The target is a sugar O-acyltransferase of the NeuD sialic acid O-acetyltransferase family, from Cyclobacterium xiamenense. The site is made almost entirely of loops, where nonpolar side chains lie among histidines and exposed backbone groups.

Target sequence: MIIAGAGGHALEVYDALLVTHPDSSLFFFDDVRENLLSLRNRPVLKSAAEIQANFRSEFAFVLGVGTPKIRYALHGFLSGLGGRYRGILGQHTVLSDRSQCQNCDIMHFAYIGSSVAIGTATLVNVGAQVHHEAIIGKFSEISPGAIILGRATIGNFSFVGSGAVVLPNVTIGDHVVVGAGSVVTRDIPDFCKVVGVPGRVVGKIDPIKNGDQ

The starting design is a helical minibinder of 66 residues: MDEDAEEKAKDLSISELEILLSHMRRQRGAYDSGYDNGYSDEEKEEVRQFIARMIKLLERLLKERQ

Co-folded model of the target and the binder:
């Protein structure tokens, strides 16, 4: 199994996996820090070639990064090599039987209420709460201690910062960044950055920044 | 003045009201202790007033449901 990434979140994921699978054959993947070849006495694979040298045709992987764009890029890269993404289920979680949390990461102490739907590869981080009938898209992050109240909607590729609160029935669009500690009281369009109490749009995450029109 | 927040808070369960109230009280404590978030003194005062109004609203809603 490959843990995609080798930073702080990858260490949290490593520890979580060892609780449930103490004898797991684990590798890290990190193609950024060339000198990092070992982590927790496990190999750090640096390339597609190294992955293919260690795995015949198929392998499982988990995401050891939090940032939505990086989660998406690593998921696509490893899936393209024959990898199968597996969601993480942490300890001391509360999960309603009526919730659809397929193929997502739910870290320790998270709360997932009744009739919640969470898209693929979304991260619900340590102690985050997602209340009844909330809908969260794919490749999003609900950061540690963030609270998504009832019937709120979070889009795809969105980031809700640590300790932020989204009030009930609020719709947050795709590619939104909610700053840590923000209290979001109204709907937020796609591609916005929101900070404050109450939350205010302070900028846009605009494709034009990347040369697109 | 925060009509969107008040309308949305009315849909909360008792336990959700208690969670939000606890969260707002922690934010009040942070702002009272000089939390540096880059805001001006005027912006910080606006936030303190919003937090105070939210706390009063949540306390009232909890009392009404008891």
């Amino acid at each position: 199994m490959i843990i995609a990434g080798a930073g702080g979140h990858a260490l949290e994921v490593y520890d979580a996996l060892l609780v449930t699978h103490p004898d797991s054959s684990l590798f890290f993947f990190d193609d950024v820090r060339e000198n990092l070849l070992s982590l927790r006495n496990r190999p750090v694979l640096k390339s597609a070639a190294e992955i293919q040298a260690n795995f015949r045709s198929e392998f499982a992987f988990v995401l050891g990064v939090g940032t939505p764009k990086i989660r998406y890029a690593l998921h696509g890269f490893l899936s393209g090599l024959g990898g199968r993404y597996r969601g993480i289920l942490g300890q001391h979680t509360v999960l309603s039987d009526r919730s659809q949390c397929q193929n997502c990461d739910i870290m320790h102490f998270a709360y997932i209420g009744s009739s919640v739907a969470i898209g693929t590869a979304t991260l619900v981080n340590v102690g985050a709460q997602v209340h009844h009938e909330a809908i969260i898209g794919k490749f999003s992050e609900i950061s540690p201690g963030a609270i998504i109240l009832g019937r709120a909607t979070i889009g795809n590729f969105s980031f809700v910062g640590s300790g932020a609160v989204v009030l009930p029935n609020v719709t947050i669009g795709d590619h939104v960044v909610v700053g840590a500690g923000s209290v979001v009281t109204r709907d937020i369009p796609d591609f916005c950055k929101v900070v404050g109490v109450p939350g205010r749009v302070v900028g846009k995450i605009d494709p034009i920044k990347n040369g697109d029109q | 003045m925060d009509e969107d927040a008040e309308e949305k808070a009315k849909d909360l369960s008792i336990s959700e009201l208690e969670i939000l109230l606890s969260h707002m009280r922690r934010q009040r404590g942070a702002y009272d202790s000089g939390y540096d978030n880059g805001y001006s003194d005027e912006e910080k005062e606006e936030v303190r007033q919003f937090i105070a109004r939210m706390i009063k609203l949540l306390e009232r809603l909890l009392k009404e449901r008891q």

All structures and binding effects described here are inferred by computation, not observed in experiments.

At the start, the binder's first helix sets A5, K8 and D11 against the target around L167, N169 and T185, with L12 following in a loop. The second helix runs from E16, beside target H131 and H132, to Q27 at target G181. The third lays V47 and F50 on target V197. Every residue numbered above 66 belongs to the target. Each mutant is made from, and compared with, the working design, meaning the best so far.

Does K8I+D11N+L20I+V47A render the binder less effective at binding the target?

Prediction: Yes, less effective. In the starting design, K8 lies against L167, P168, V170 and T185, D11 hydrogen-bonds to N169, L20 meets L167, and V47 meets V197. The mutant cannot be placed reliably on the target, so its contacts are unknown and no single substitution can be blamed.

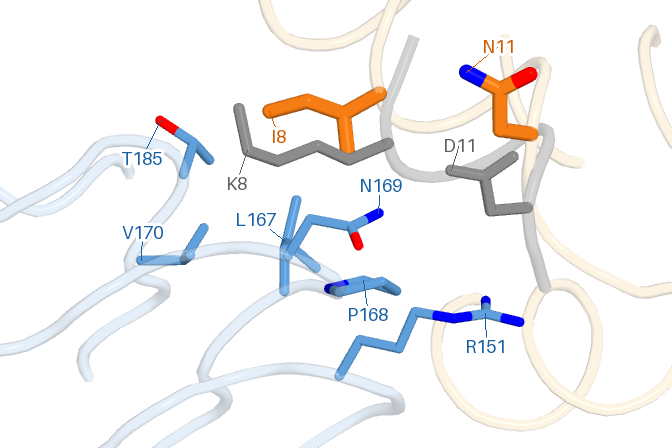
K8I and D11N near target L167, P168, N169 and T185, with old side chains gray, new ones orange and target residues blue. Each close-up shows one of several predicted models, with close polar atoms joined by dashes; the discussion ignores those that don't recur across predictions.

Does K8Q+I19R+M24F+Q27F make the binder stick better?

Prediction: No, it makes binding far worse. No dependable arrangement of the complex emerges. I19R puts a charge where isoleucine rests on I147, and Q27F removes the amide that bonds to the G181 backbone. Either could hurt, as could the accompanying substitutions.

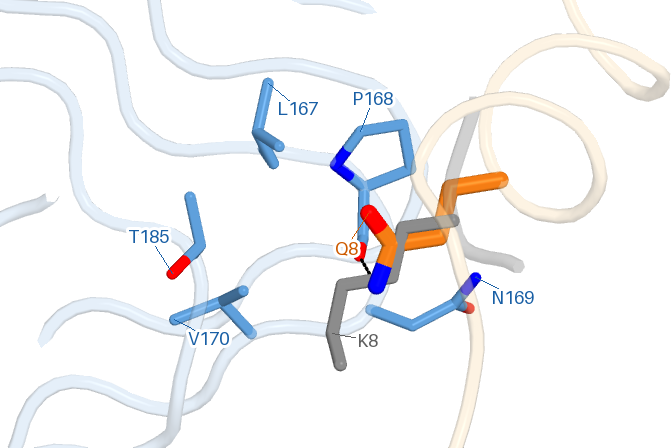
K8Q beside target L167, P168, V170 and T185.

Gain, loss or no change from A5T?

Prediction: A large gain. In the first helix, A5 sits against T185, whereas threonine only grazes T185 and L167. The gain belongs to this substitution alone, yet the contacts do not explain it. The mutant becomes the working design.

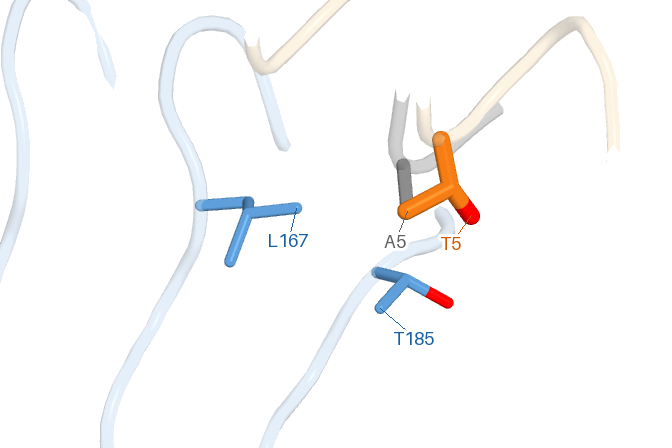
A5T beside target L167 and T185.

Does Q27R weaken the binder's hold on the target?

Prediction: Yes, greatly. Q27 hydrogen-bonds to the G181 backbone, and with arginine there the binder finds no trustworthy position. Arginine can also donate hydrogen bonds, so the difficulty may lie in fitting its broad, flat guanidinium group against this loop.

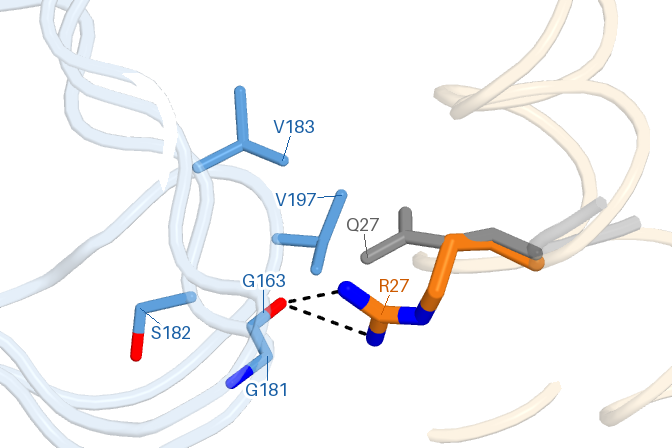
Q27R near target G163, G181, V183 and V197.

Would you expect D11L+E16Y+M24P+V47L to improve binding?

Prediction: No, binding is far worse. In the working design, D11 forms a salt bridge with R151 and bonds to N169. E16 lies against H131 and L149 while bonding to H132 and the G150 backbone. The mutant, whose placement is uncertain, removes both carboxylates. Proline also replaces the methionine resting on V183 and, having no backbone NH, may distort the second helix.

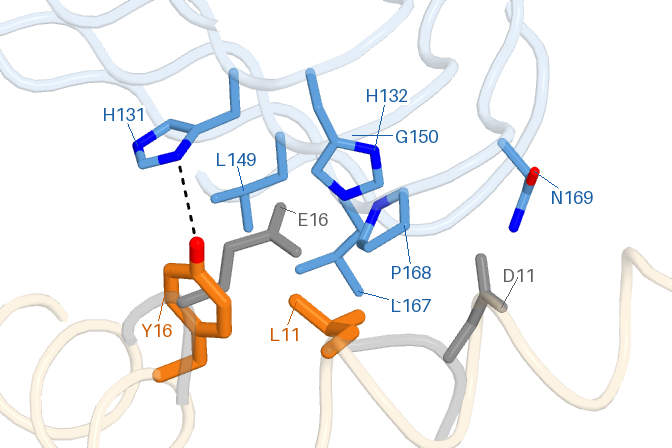
E16Y and D11L near target H131, H132, G150 and N169.

Gain, loss or no change from K8Y+L20I?

Prediction: A large loss. K8 stretches along L167, V170 and T185, while L20 only brushes L149, V165 and L167. A rigid ring may not follow lysine's path, and isoleucine favors helices less than leucine does. Without a reliable model of the complex, both ideas remain conjecture.

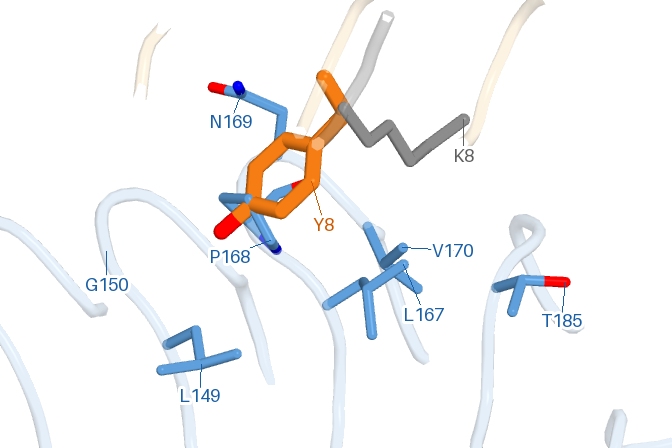
K8Y, laid onto the earlier design's pose, near target L167, P168, V170 and T185.

Does D11A+L12V make the binder less effective?

Prediction: Yes, far less. Alanine gives up the salt bridge to R151 and the bond to N169. In the binder's loop, the shorter valine keeps P168 but no longer reaches L149. Although L20 settles onto L149 and L167, K8 loses L167 and T185. Trimming these two neighbors seems to loosen this end of the interface, though their shares cannot be separated.

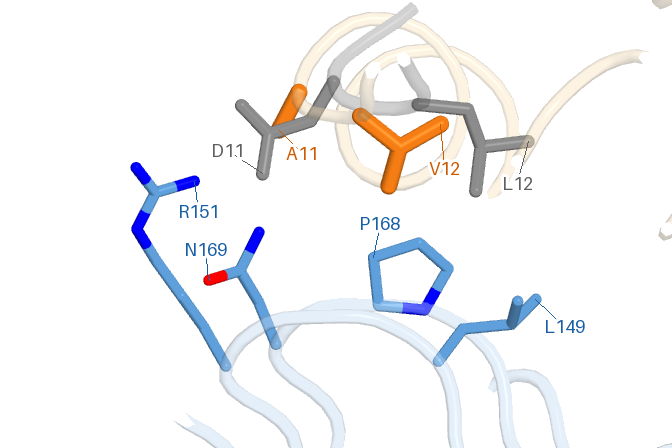
D11A and L12V beside target L149, R151, P168 and N169.

Does H23A+V47I help the binder stick?

Prediction: No, it makes binding much worse. H23 fits against I147, G163 and V165 and bonds to the G163 backbone, whereas alanine just skims V165. I47 keeps the contact with V197. Elsewhere, Y39 gains a bond to the G196 backbone and L20 meets L167, but K8 loses T185 and E16 loses H131. Leaving G163 without a partner may contribute, though H23A is not tested alone.

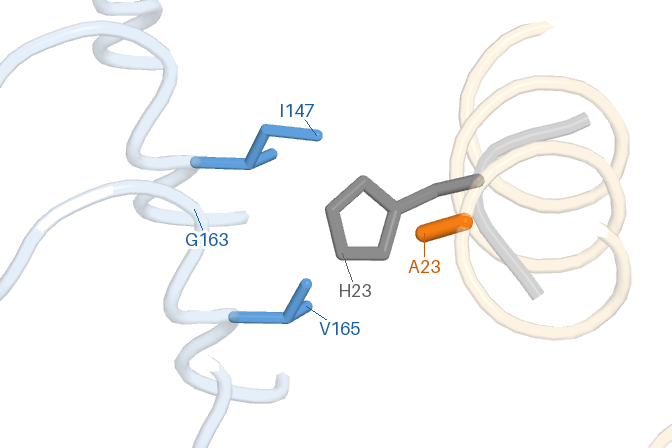
H23A beside target I147, G163 and V165.

Gain, loss or no change from D2E+Q27N?

Prediction: A large loss. D2 has only a glancing contact with R186, while Q27 holds the G181 backbone. Asparagine keeps the amide but is one methylene shorter, so it may fall short of that bond. The mutant gives no firm structure to confirm this or to clear D2E.

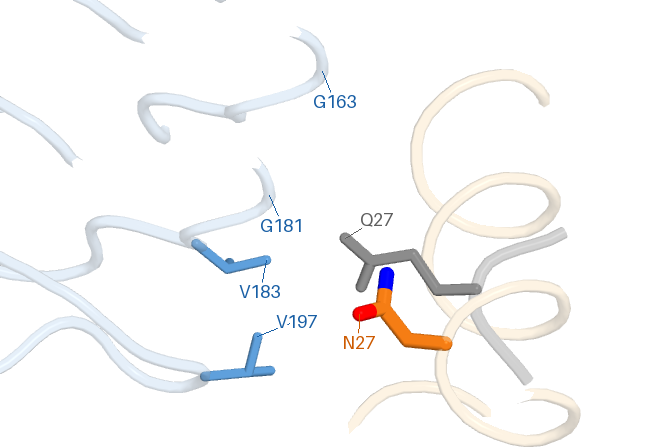
Q27N near target G163, G181 and V183.

Does D11P+E16Y+I19R+Y39E reduce binding?

Prediction: Yes, severely. Proline enters the first helix, tyrosine displaces the carboxylate bonded to H132 and G150, and arginine replaces the isoleucine on I147. The loop residue Y39 has little contact to lose, only grazing G196. With no credible placement for the mutant, these possible causes stay entangled.

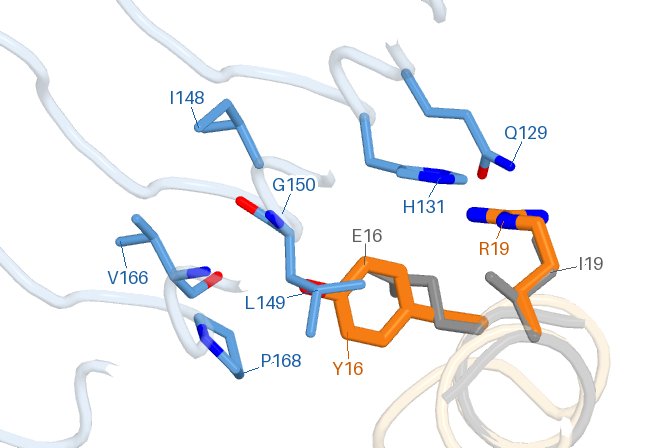
E16Y and I19R, laid onto the earlier design's pose, near target Q129, H131, L149 and G150.

What is your view: does E16Q+H23W make the binder stick better?

Prediction: No, far worse. Both original residues tie the second helix to the target backbone, at G150 and G163. Glutamine keeps glutamate's shape without its charge, and tryptophan is much bulkier than histidine. Weaker hydrogen bonding or crowding could be responsible, but the new contacts cannot be determined.

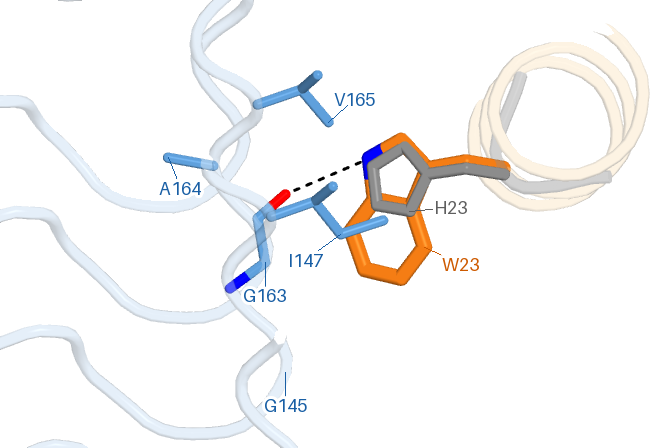
H23W near target G145, I147, G163 and V165.

Gain, loss or no change from K8A+I19L+F50R+I51D?

Prediction: A large loss. L19 still meets I147, but A8 scarcely reaches L167 and T185, and R50 gives up phenylalanine's close fit on V197 and P198. D51 puts another charge near the nonpolar V197. The binder shifts: M1 meets P198, and D2 and D4 pair with R200 and R186, while D11 loses both partners and L12 loses L149. The new salt bridges apparently cannot make up for what is lost.

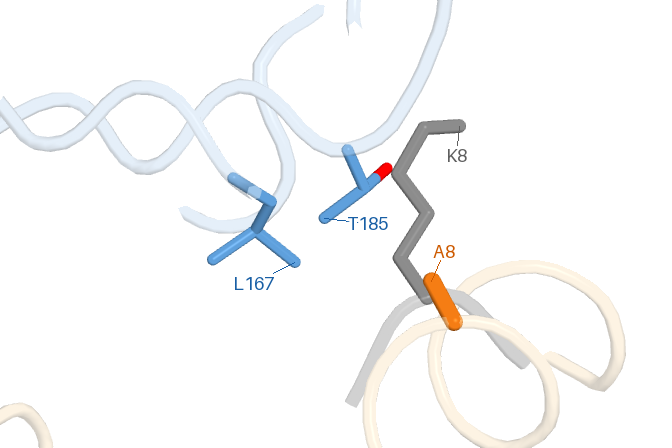
K8A near target L167 and T185, with the old binder laid onto the new pose.

Does K8R+V47M render the binder less effective?

Prediction: No, more effective. Arginine keeps lysine's contact with L167 and V170, adds hydrogen bonds to the backbones of P168, N169 and T185, and forms a salt bridge with D187. Its several donor groups suit loops with exposed carbonyls. In the third helix, M47 stays on V197, now joined by I51. The arginine network looks the likelier cause, though neither substitution is isolated. Both enter the working design.

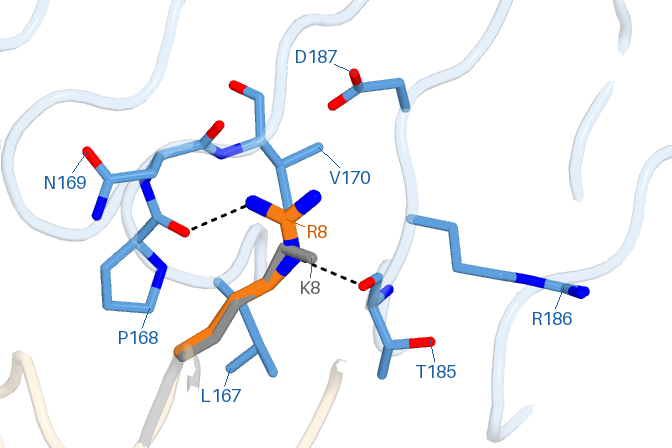
K8R among target P168, N169, V170, T185 and D187.

Does S15F+I19S tighten the binder's grip?

Prediction: Yes, it improves binding. S15 has no lasting contact, whereas phenylalanine lies against the rings of Y111 and H131. One helical turn away, I19 by now only brushes Q129, H131 and I147, and serine replaces that with a hydrogen bond to Q129. The small serine may also leave room for the new ring. R8 loses contact with L167, but the pair is carried forward.

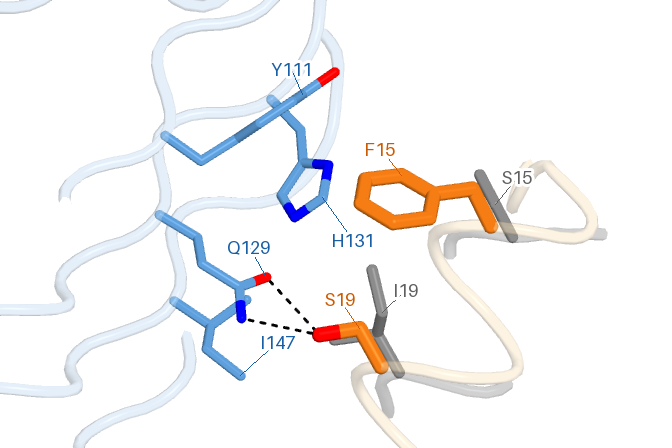
I19S and S15F beside target Y111, Q129, H131 and I147.

Gain, loss or no change from R8W+H23R+Y39V+M47V?

Prediction: A loss. Tryptophan rests on L167 and P168 but forfeits arginine's backbone bonds and salt bridge. R23 keeps the G163 bond and adds one to the G145 backbone. V39 is out of steady contact, and V47 keeps V197 without G196. F50 gains T185, while D11 loses N169 and L12 loses L149. Dismantling the network at position 8 is a plausible cause among several.

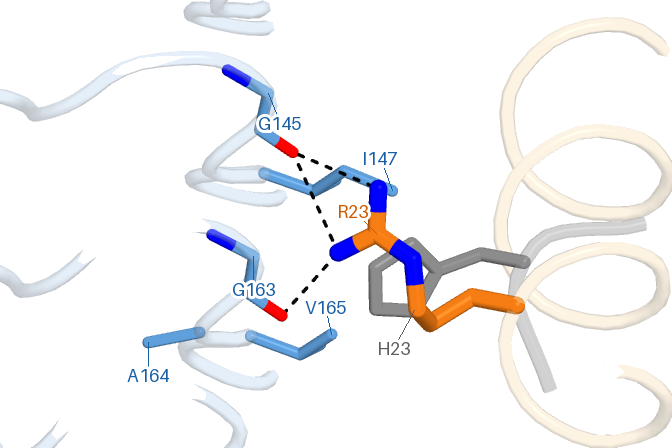
H23R near target G145, I147, G163 and V165.

Does D11S+L20E weaken binding?

Prediction: Yes, greatly. In the working design, D11 bonds to N169 and L20 rests on V165, but the mutant has no well-defined bound position. Glutamate would face a nonpolar patch of I147, L149, V165 and L167. Stripping water from a charge is costly, which makes L20E the stronger suspect.

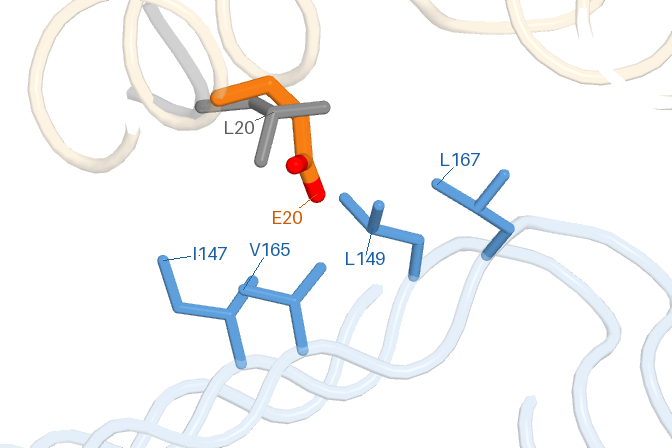
L20E, laid onto the earlier design's pose, near target I147, L149, V165 and L167.

Would you expect D11S+H23A+Q27K+R48L to make the binder stick better?

Prediction: Yes, it improves binding. S11 gives up the N169 bond and A23 the G163 bond. However, K27 bonds to the backbones of both G163 and G181 and lies along V183. Position 48 makes no steady contact before or after. R8 gains packing against L167 and P168, L20 gains L149, and E46 loses a salt bridge with R200.

Lysine appears to take over histidine's job at G163, which could explain why H23A is tolerated here but fares badly alongside V47I. The presence of D11S also strengthens the case against L20E. All four substitutions are kept.

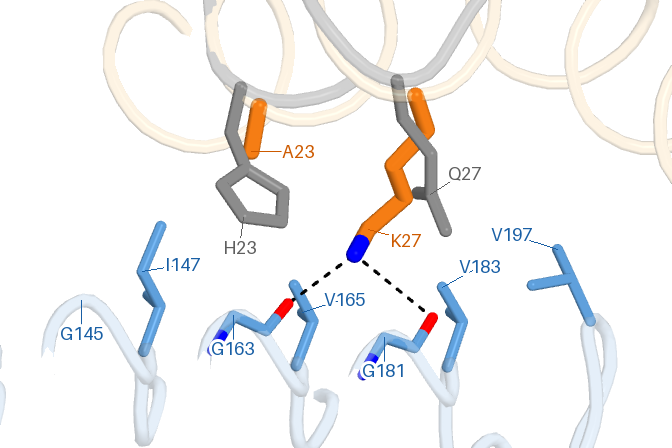
Q27K and H23A near target I147, G163, V165, G181 and V183.

This mutant is the best design overall and is predicted to bind far better than the start, with a confidently modelled interface. It carries A5T+K8R+D11S+S15F+I19S+H23A+Q27K+V47M+R48L.

Final sequence: MDEDTEERAKSLSIFELESLLSAMRRKRGAYDSGYDNGYSDEEKEEMLQFIARMIKLLERLLKERQ

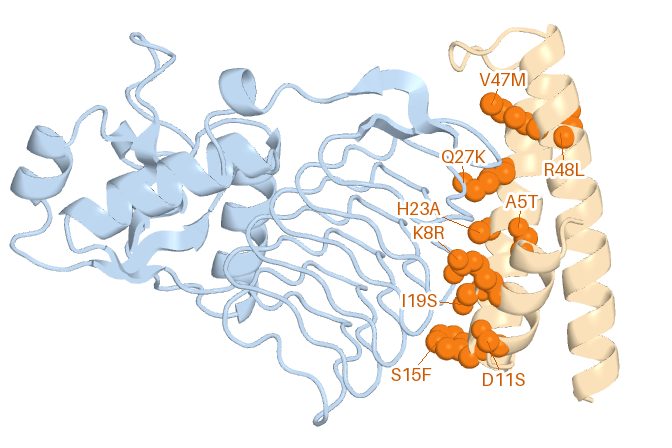
The final complex, with the target pale blue, the binder pale orange and side chains that differ from the start as orange spheres.

So what does this target want from a binder? The predictions favor long hydrogen-bond donors that reach its loop backbones: arginine at position 8, which also pairs with D187, and lysine at 27, bridging G163 and G181 when position 23 is small. They favor an aromatic ring at 15 against Y111 and H131, together with a small polar residue at 19 for Q129. Threonine at 5 is strongly favored, for reasons the contacts leave open.

Every improved design keeps glutamate at 16 for H132 and G150, although it is never changed alone. Nonpolar side chains carry the rest of the modelled interface: L12 and L20 around L149, M24 on V183, and M47, F50 and I51 around V197.

The predictions disfavor arginine at 27. Less certainly, because the substitutions come in groups, they disfavor charges at 19, 20, 50 and 51, uncharged residues at 8, proline within the helices, and removing the bond to G163 without supplying another.